The target was the bacterial pesticin immunity protein.

Target sequence: MGGGMISKLFCLALIFLSSSGLAEKNTYTAKDILQNLELNTFGNSLSHGIYGKQTTFKQTEFTNIKSNTKKHIALINKDNSWMISLKILGIKRDEYTVCFEDFSLIRPPTYVAIHPLLIKKVKSGNFIVVKEIKKSIPGCTVYYH

Starting minibinder sequence: NSEKKRKEMEAKVEALKAKIAALIDKPTSESVHLILALIQWILSDFEAPDEKYEQLQEALDEFLIAYKAKKAKEEAQ

Modelled complex:
Amino acid sequence: MGGGMISKLFCLALIFLSSSGLAEKNTYTAKDILQNLELNTFGNSLSHGIYGKQTTFKQTEFTNIKSNTKKHIALINKDNSWMISLKILGIKRDEYTVCFEDFSLIRPPTYVAIHPLLIKKVKSGNFIVVKEIKKSIPGCTVYYH
Amino acid sequence: NSEKKRKEMEAKVEALKAKIAALIDKPTSESVHLILALIQWILSDFEAPDEKYEQLQEALDEFLIAYKAKKAKEEAQ
Repeated sequence: MGGGMISKLFCLALIFLSSSGLAEKNTYTAKDILQNLELNTFGNSLSHGIYGKQTTFKQTEFTNIKSNTKKHIALINKDNSWMISLKILGIKRDEYTVCFEDFSLIRPPTYVAIHPLLIKKVKSGNFIVVKEIKKSIPGCTVYYH
Repeated sequence: NSEKKRKEMEAKVEALKAKIAALIDKPTSESVHLILALIQWILSDFEAPDEKYEQLQEALDEFLIAYKAKKAKEEAQ
């Protein structure tokens, strides 16, 4: 009551700081995540597009964006032989539950992998795979061929 | 122009859903691969909204469930 004017200003500043200073909420798109996702956390699932160093997908031959929405991104390599995609299924703080698809476009089909991942933003601004979820979850039916 | 593209996208989404439904009685790994590729091509060509991706993903999930059931039945023989 007596300090209400100062408290209002403080609350307003805190509200602005909270809403404008926190770029870490669920504002990251599927594109932001996939393009900045470090390859070294995948093991050998991308052996057909082997890369010599730890890099993110934007630094690879997966340069052609085939679809791009807030929740979904698909990247294709330069010769249209291989596609990867990521769909955001859920967000908790800085952790993303996603469906990851990784498949050849060559006929006959040689490889398909579909599985959920837990992805975390790291201090560098990149994203890493924290773990592979081994069970199907809503929106991501596990499949390997 | 933009309306024409939206109508074309919606027609292709519905056609793919119908094709998945036609394949679900005899699901194969080759069909899974084809469905995956077609979903991405339709979505990329039209910058489809998340709703259309969700519909196609739902159809793919049903197809994958049918495929896994077929594989489980074959392994139980």

All structures and binding outcomes reported here were computed, and none was measured.

## Variant 1: Ala48Val

Ala48Val changed a binder loop residue that only grazed target Thr69. Predicted affinity held, and the starting sequence remained the working design. The binder shifted, leaving Val48 in similarly marginal contact with target Lys66. Gains and losses elsewhere in the interface may have balanced out.

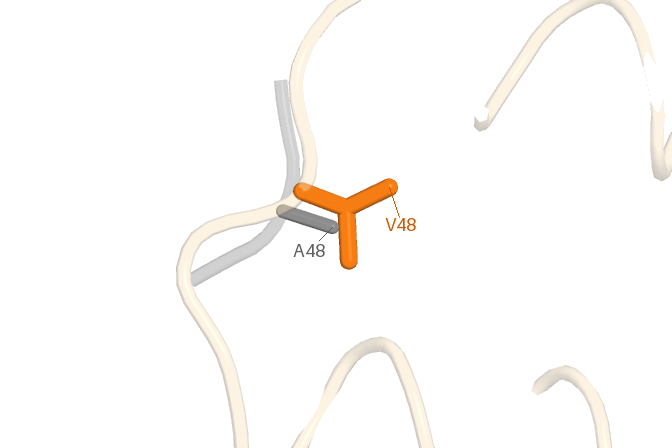
Ala48Val with the old binder laid onto the new pose, the old side chain in gray and the new in orange; target residues, blue in close-ups, are too distant to appear. Only one of the repeated predictions is pictured each time, with dashes for its possible hydrogen bonds; the description keeps to bonds found in a majority of the models.

## Variant 2: Glu30Phe

Glu30Phe replaced a residue in binder helix 2 that had no consistent contact with the target. In silico, it looked like a severe downgrade and was dropped. The variant could not be placed reliably on the target, so contacts offered no explanation.

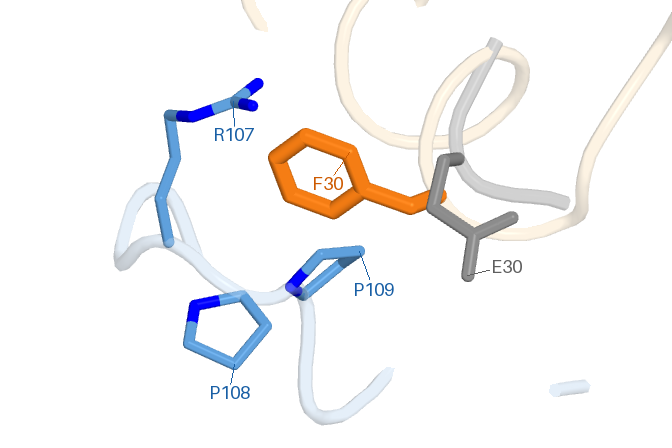
Glu30Phe laid onto the earlier pose, with target Arg107, Pro108 and Pro109.

## Variant 3: His33Arg

His33Arg replaced a helix 2 histidine that hydrogen-bonded to the backbone of target Ser104 and rested against target Pro109 and Val112. The change was predicted to be strongly affinity-reducing and was not kept. No dependable bound arrangement emerged, possibly because a long, charged arginine could not fit where the compact ring had.

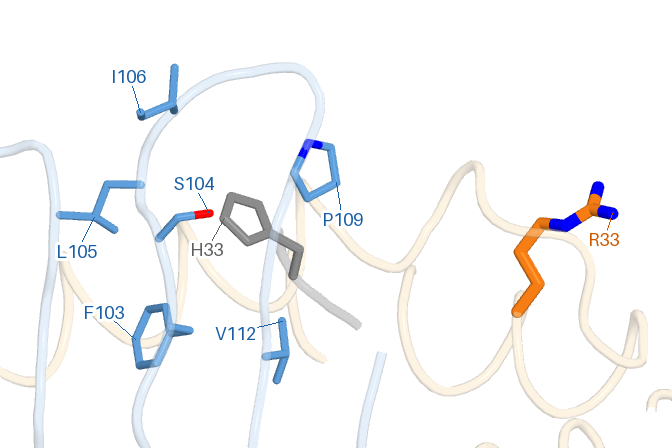
His33Arg laid onto the earlier pose, with target residues including Ser104, Pro109 and Val112.

## Variant 4: Ser44Ile

Ser44Ile removed a helix 2 serine that hydrogen-bonded to the backbone of target Lys66 and touched target Ser67. Grafting it onto the working design greatly improved the modelled grip, and it was carried forward.

The binder shifted, and Ile44 lay against target Leu105. Binder His33 gained a hydrogen bond to target Tyr143, while binder Gln40 lost its bond to target Ser67 and met target Phe103. Contacts with target Ile114 and His145 were also lost. The new nonpolar pairing probably helped, although its effect could not be separated from that of the repositioning.

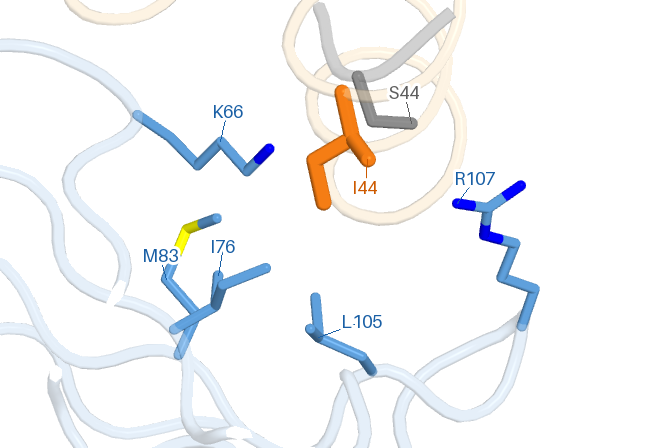
Ser44Ile with the old binder laid onto the new pose, showing target Lys66, Ile76, Met83, Leu105 and Arg107.

## Variant 5: Ser29Glu

Ser29Glu lengthened a helix 2 residue that lightly brushed target Tyr143 and His145. The binder was then predicted to hold on more loosely than the working design, and the change was discarded. Glu29 hydrogen-bonded to target Tyr143, but binder His33 lost its packing against that tyrosine and target Val112. The added bond apparently did not repay the disturbance to the histidine.

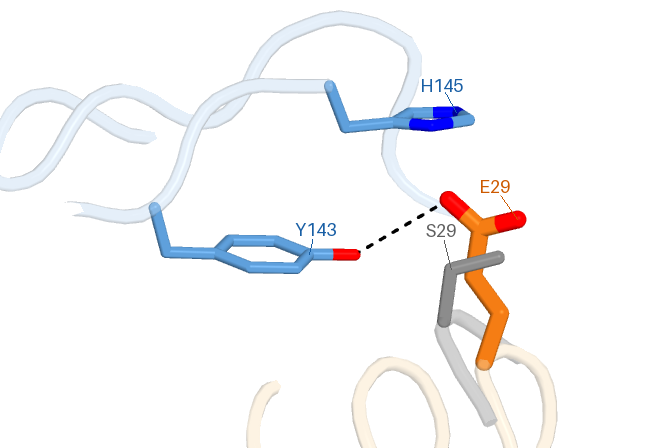
Ser29Glu beside target Tyr143 and His145.

## Variant 6: Leu34Ile

Leu34Ile altered a helix 2 residue with no persistent target contact. Computed affinity stayed about level, and leucine was retained. Ile34 only skimmed target Pro108, probably too lightly for side-chain branching to matter.

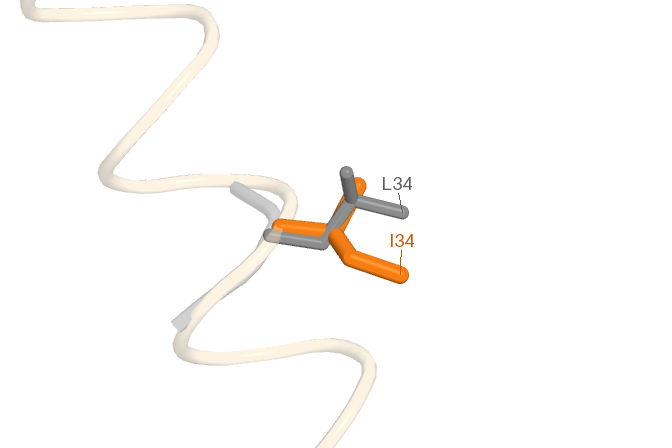
Leu34Ile, with no target residue near enough to draw.

## Variant 7: Tyr53Leu

Tyr53Leu removed a helix 3 aromatic ring that lay against target Ser67, His72 and Ala74. In the model this was a major downgrade, so tyrosine stayed. Leu53 scarcely reached target Ser67 and His72, and binder Asp50 lost its hydrogen bonds to target Ser67 and Asn68. The broad ring likely covered this strand surface in a way the shorter leucine could not.

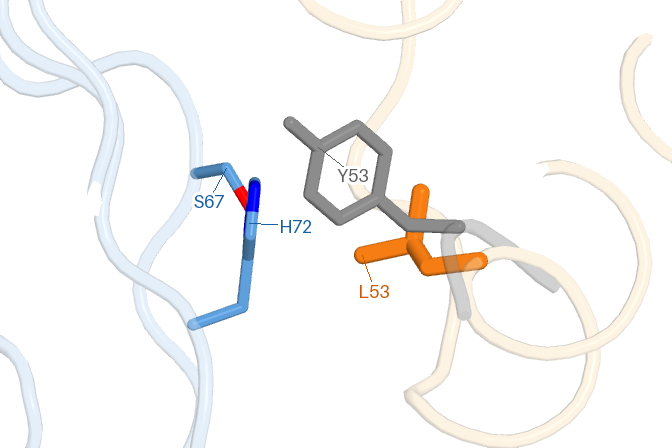
Tyr53Leu with the old binder laid onto the new pose, showing target Ser67 and His72.

## Variant 8: Gln40Gly

Gln40Gly deleted a helix 2 side chain that contacted target Phe103 and Leu105. The change was computed to be affinity-enhancing and joined Ser44Ile in the working design.

Gly40 made only faint contact with target Ile76, Met83 and Leu105. Elsewhere, binder Ile44 reached target Asn80, binder Tyr53 hydrogen-bonded to target Ser85, and binder Glu54 met target His72. Removing a polar side chain from a nonpolar patch may have let the helices seat better, outweighing glycine's usual cost to helix stability.

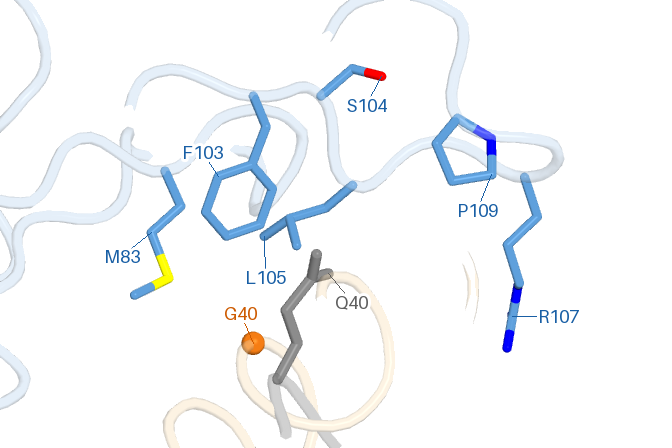
Gln40Gly among target residues including Met83, Phe103 and Leu105.

## Variant 9: Lys68Asn

Lys68Asn shortened a helix 3 residue that leaned on target Thr141 and hydrogen-bonded to the backbone of target Val142. Introducing it left the predicted grip essentially unchanged, and it was not adopted. Asn68 kept the hydrogen bond, and binder Ile65 picked up contact with target Thr141, suggesting that the lysine's length and charge were dispensable.

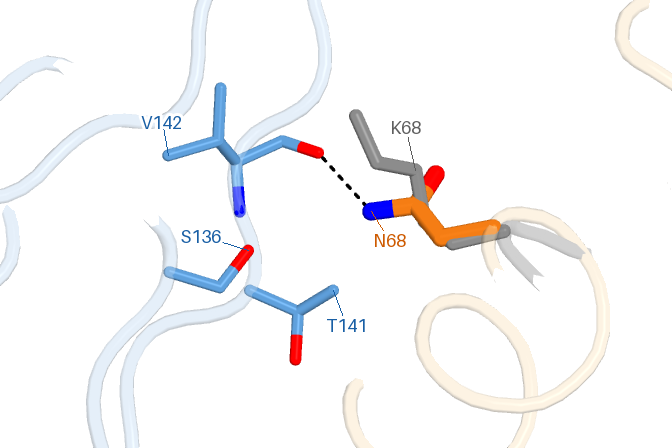
Lys68Asn with target Ser136, Thr141 and Val142.

## Variant 10: Asp50Glu

Asp50Glu extended a helix 3 residue that hydrogen-bonded to the target's Ser67 and Asn68 backbone and touched its Thr69. Afterward, the binder was expected to hold on about as tightly as the working design, which was kept. Glu50 retained only the Thr69 contact, and binder Tyr53 lost its contacts with target Ala74 and Ser85. The lost hydrogen bonds may have been worth little, as is common where water competes.

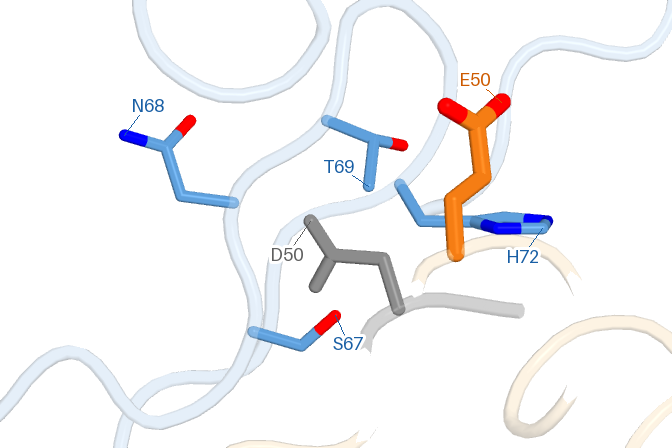
Asp50Glu with target Ser67, Asn68, Thr69 and His72.

## Variant 11: Leu36Ala

Leu36Ala trimmed a helix 2 residue that sat against target Phe103 and Val112. As a result, predicted affinity increased, and the working design became Leu36Ala/Gln40Gly/Ser44Ile.

Ala36 still touched target Phe103, now joined by binder Leu60. Binder Trp41 met target Leu105, and binder His33 hydrogen-bonded to the backbone of target His145, although binder Leu43 and Tyr53 lost contact with target Met83. As at position 40, one helical turn away, less bulk seemed to let other residues reach the target.

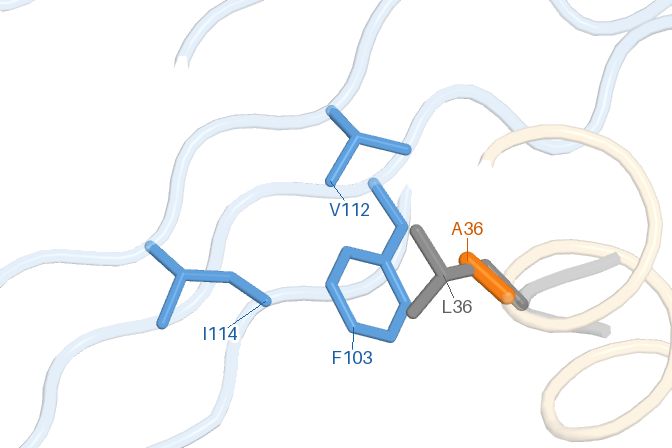
Leu36Ala with target Phe103, Val112 and Ile114.

## Variant 12: Asp50Glu with Ala36

Asp50Glu was next applied to the updated working design, where Asp50 still bonded to target Ser67 and Asn68 and touched target Thr69. Computationally it looked like a wash, and aspartate stayed. Glu50 again gave up the hydrogen bonds and kept the Thr69 contact, supporting the inference that those bonds added little.

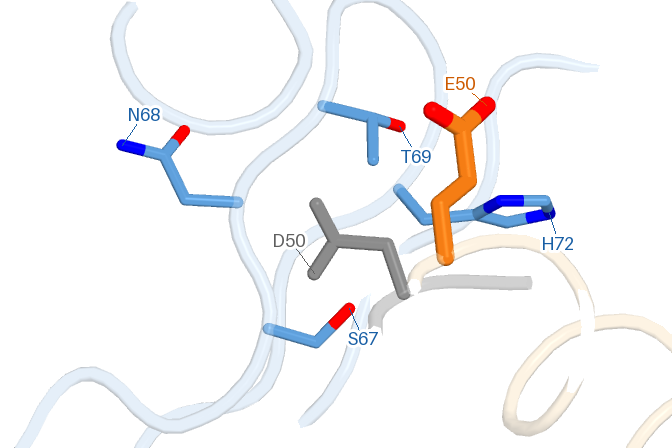
Asp50Glu beside target Ser67, Asn68, Thr69 and His72.

## Variant 13: Asn1Met

Asn1Met changed the binder's first residue, which made no lasting contact with the target. It was modelled as a sharply affinity-reducing change and was rejected. No reliable complex was obtained, and the contacts did not explain so large an effect.

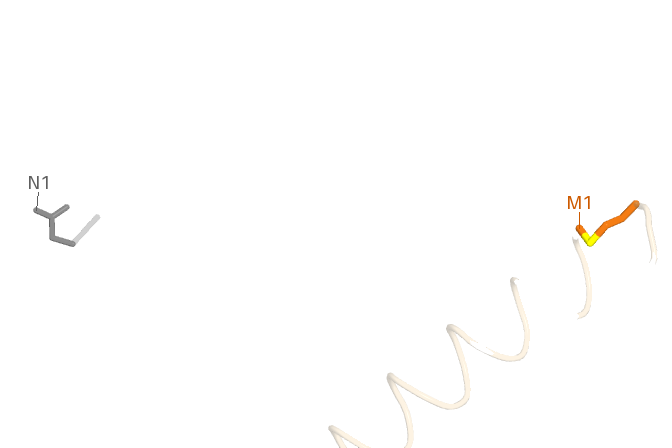
Asn1Met laid onto the earlier pose, with no target residue in drawing range.

## Variant 14: Asn1Gln

Asn1Gln placed a longer amide at the same noncontacting position. Adding it left the computed grip about the same, and it was not retained. Gln1 also formed no stable contact. Hydrogen bonds from binder His33 to target His145 and from binder Glu54 to target His72 disappeared without evident cost.

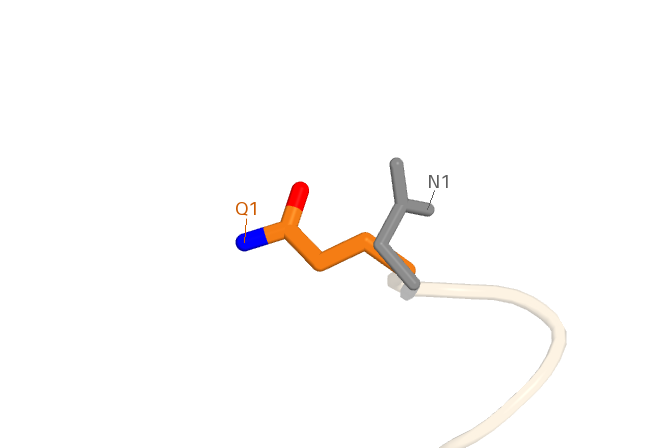
Asn1Gln, with no target residue close enough to show.

## Variant 15: Ile65Val

Ile65Val shortened a helix 3 residue that rested on target Thr141. The binder was predicted to hold on about as tightly as before, and isoleucine was kept. Val65 only grazed the threonine, while binder Trp41 gained contact with target Pro109. Packing at position 65 was probably a minor contribution.

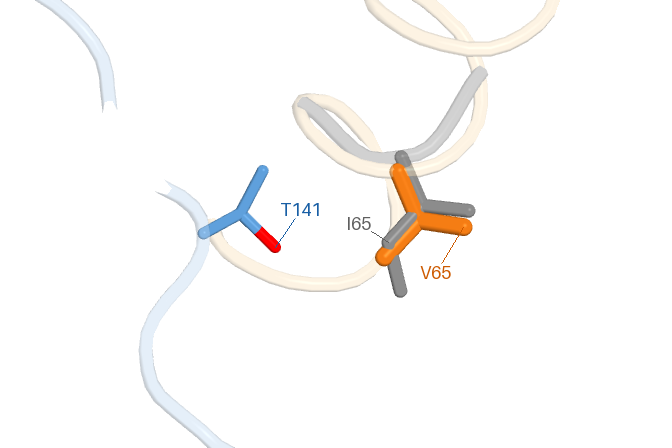
Ile65Val next to target Thr141.

## Variant 16: Lys68Val

Lys68Val replaced the binder lysine that touched target Thr141 and bonded to the backbone of target Val142. Modelled affinity held, and the working design was left as it was. Val68 lost the bond and only brushed both residues, implying that the bond preserved by asparagine was also dispensable.

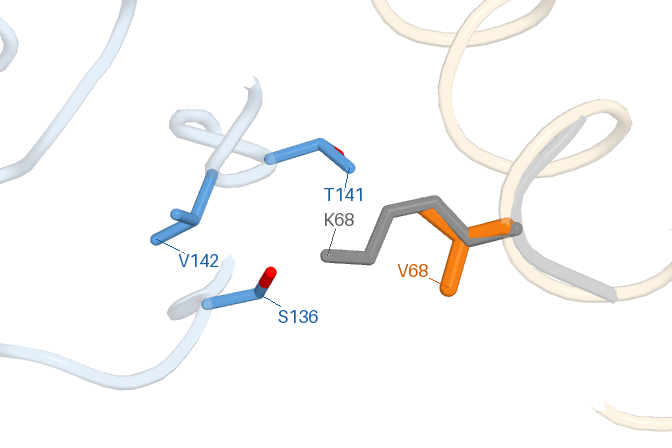
Lys68Val with target Ser136, Thr141 and Val142.

## Final design and target preferences

The best design was Leu36Ala/Gln40Gly/Ser44Ile, which had a confidently modelled interface and was predicted to bind far better than the start.

Final sequence: NSEKKRKEMEAKVEALKAKIAALIDKPTSESVHLIAALIGWILIDFEAPDEKYEQLQEALDEFLIAYKAKKAKEEAQ

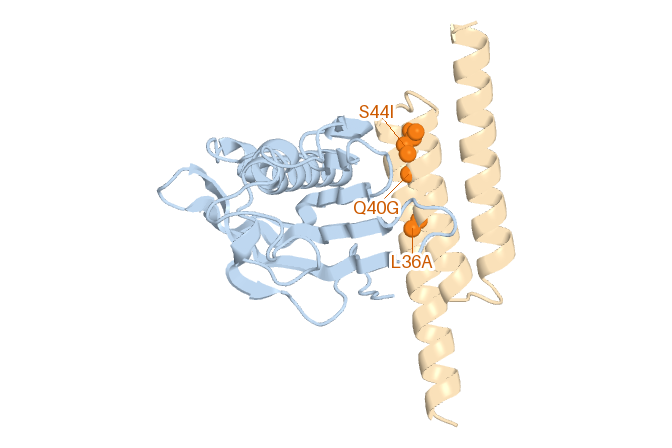
The final complex, with the target in pale blue, the binder in pale orange and the Leu36Ala/Gln40Gly/Ser44Ile changes as orange spheres.

On binder helix 2, the predictions favored small residues facing the nonpolar patch around target Phe103 and Leu105: alanine over leucine at 36 and glycine over glutamine at 40. At 44 they strongly favored nonpolar isoleucine over serine, ending up against target Ile76 and Asn80. They also favored keeping binder His33, whose ring lay among target Pro109, Val112, Tyr143 and His145.

On helix 3, the predictions favored aromatic Tyr53 against target Ser67, His72 and Ala74. Binder positions 50, 65 and 68 tolerated the changes tried, as did 34 and 48 elsewhere. Other contacts went untested, including binder Trp41 with target Leu105, binder Gln57 with target Glu101, and binder Asp61, Leu64 and Tyr67 along target Thr141 and Tyr143.

The predictions argued against binder Arg33, Leu53 and, less strongly, Glu29. They also strongly disfavored Phe30 and Met1, for reasons the contacts did not reveal. Overall, they appeared to reward close shape fit more than any single added hydrogen bond.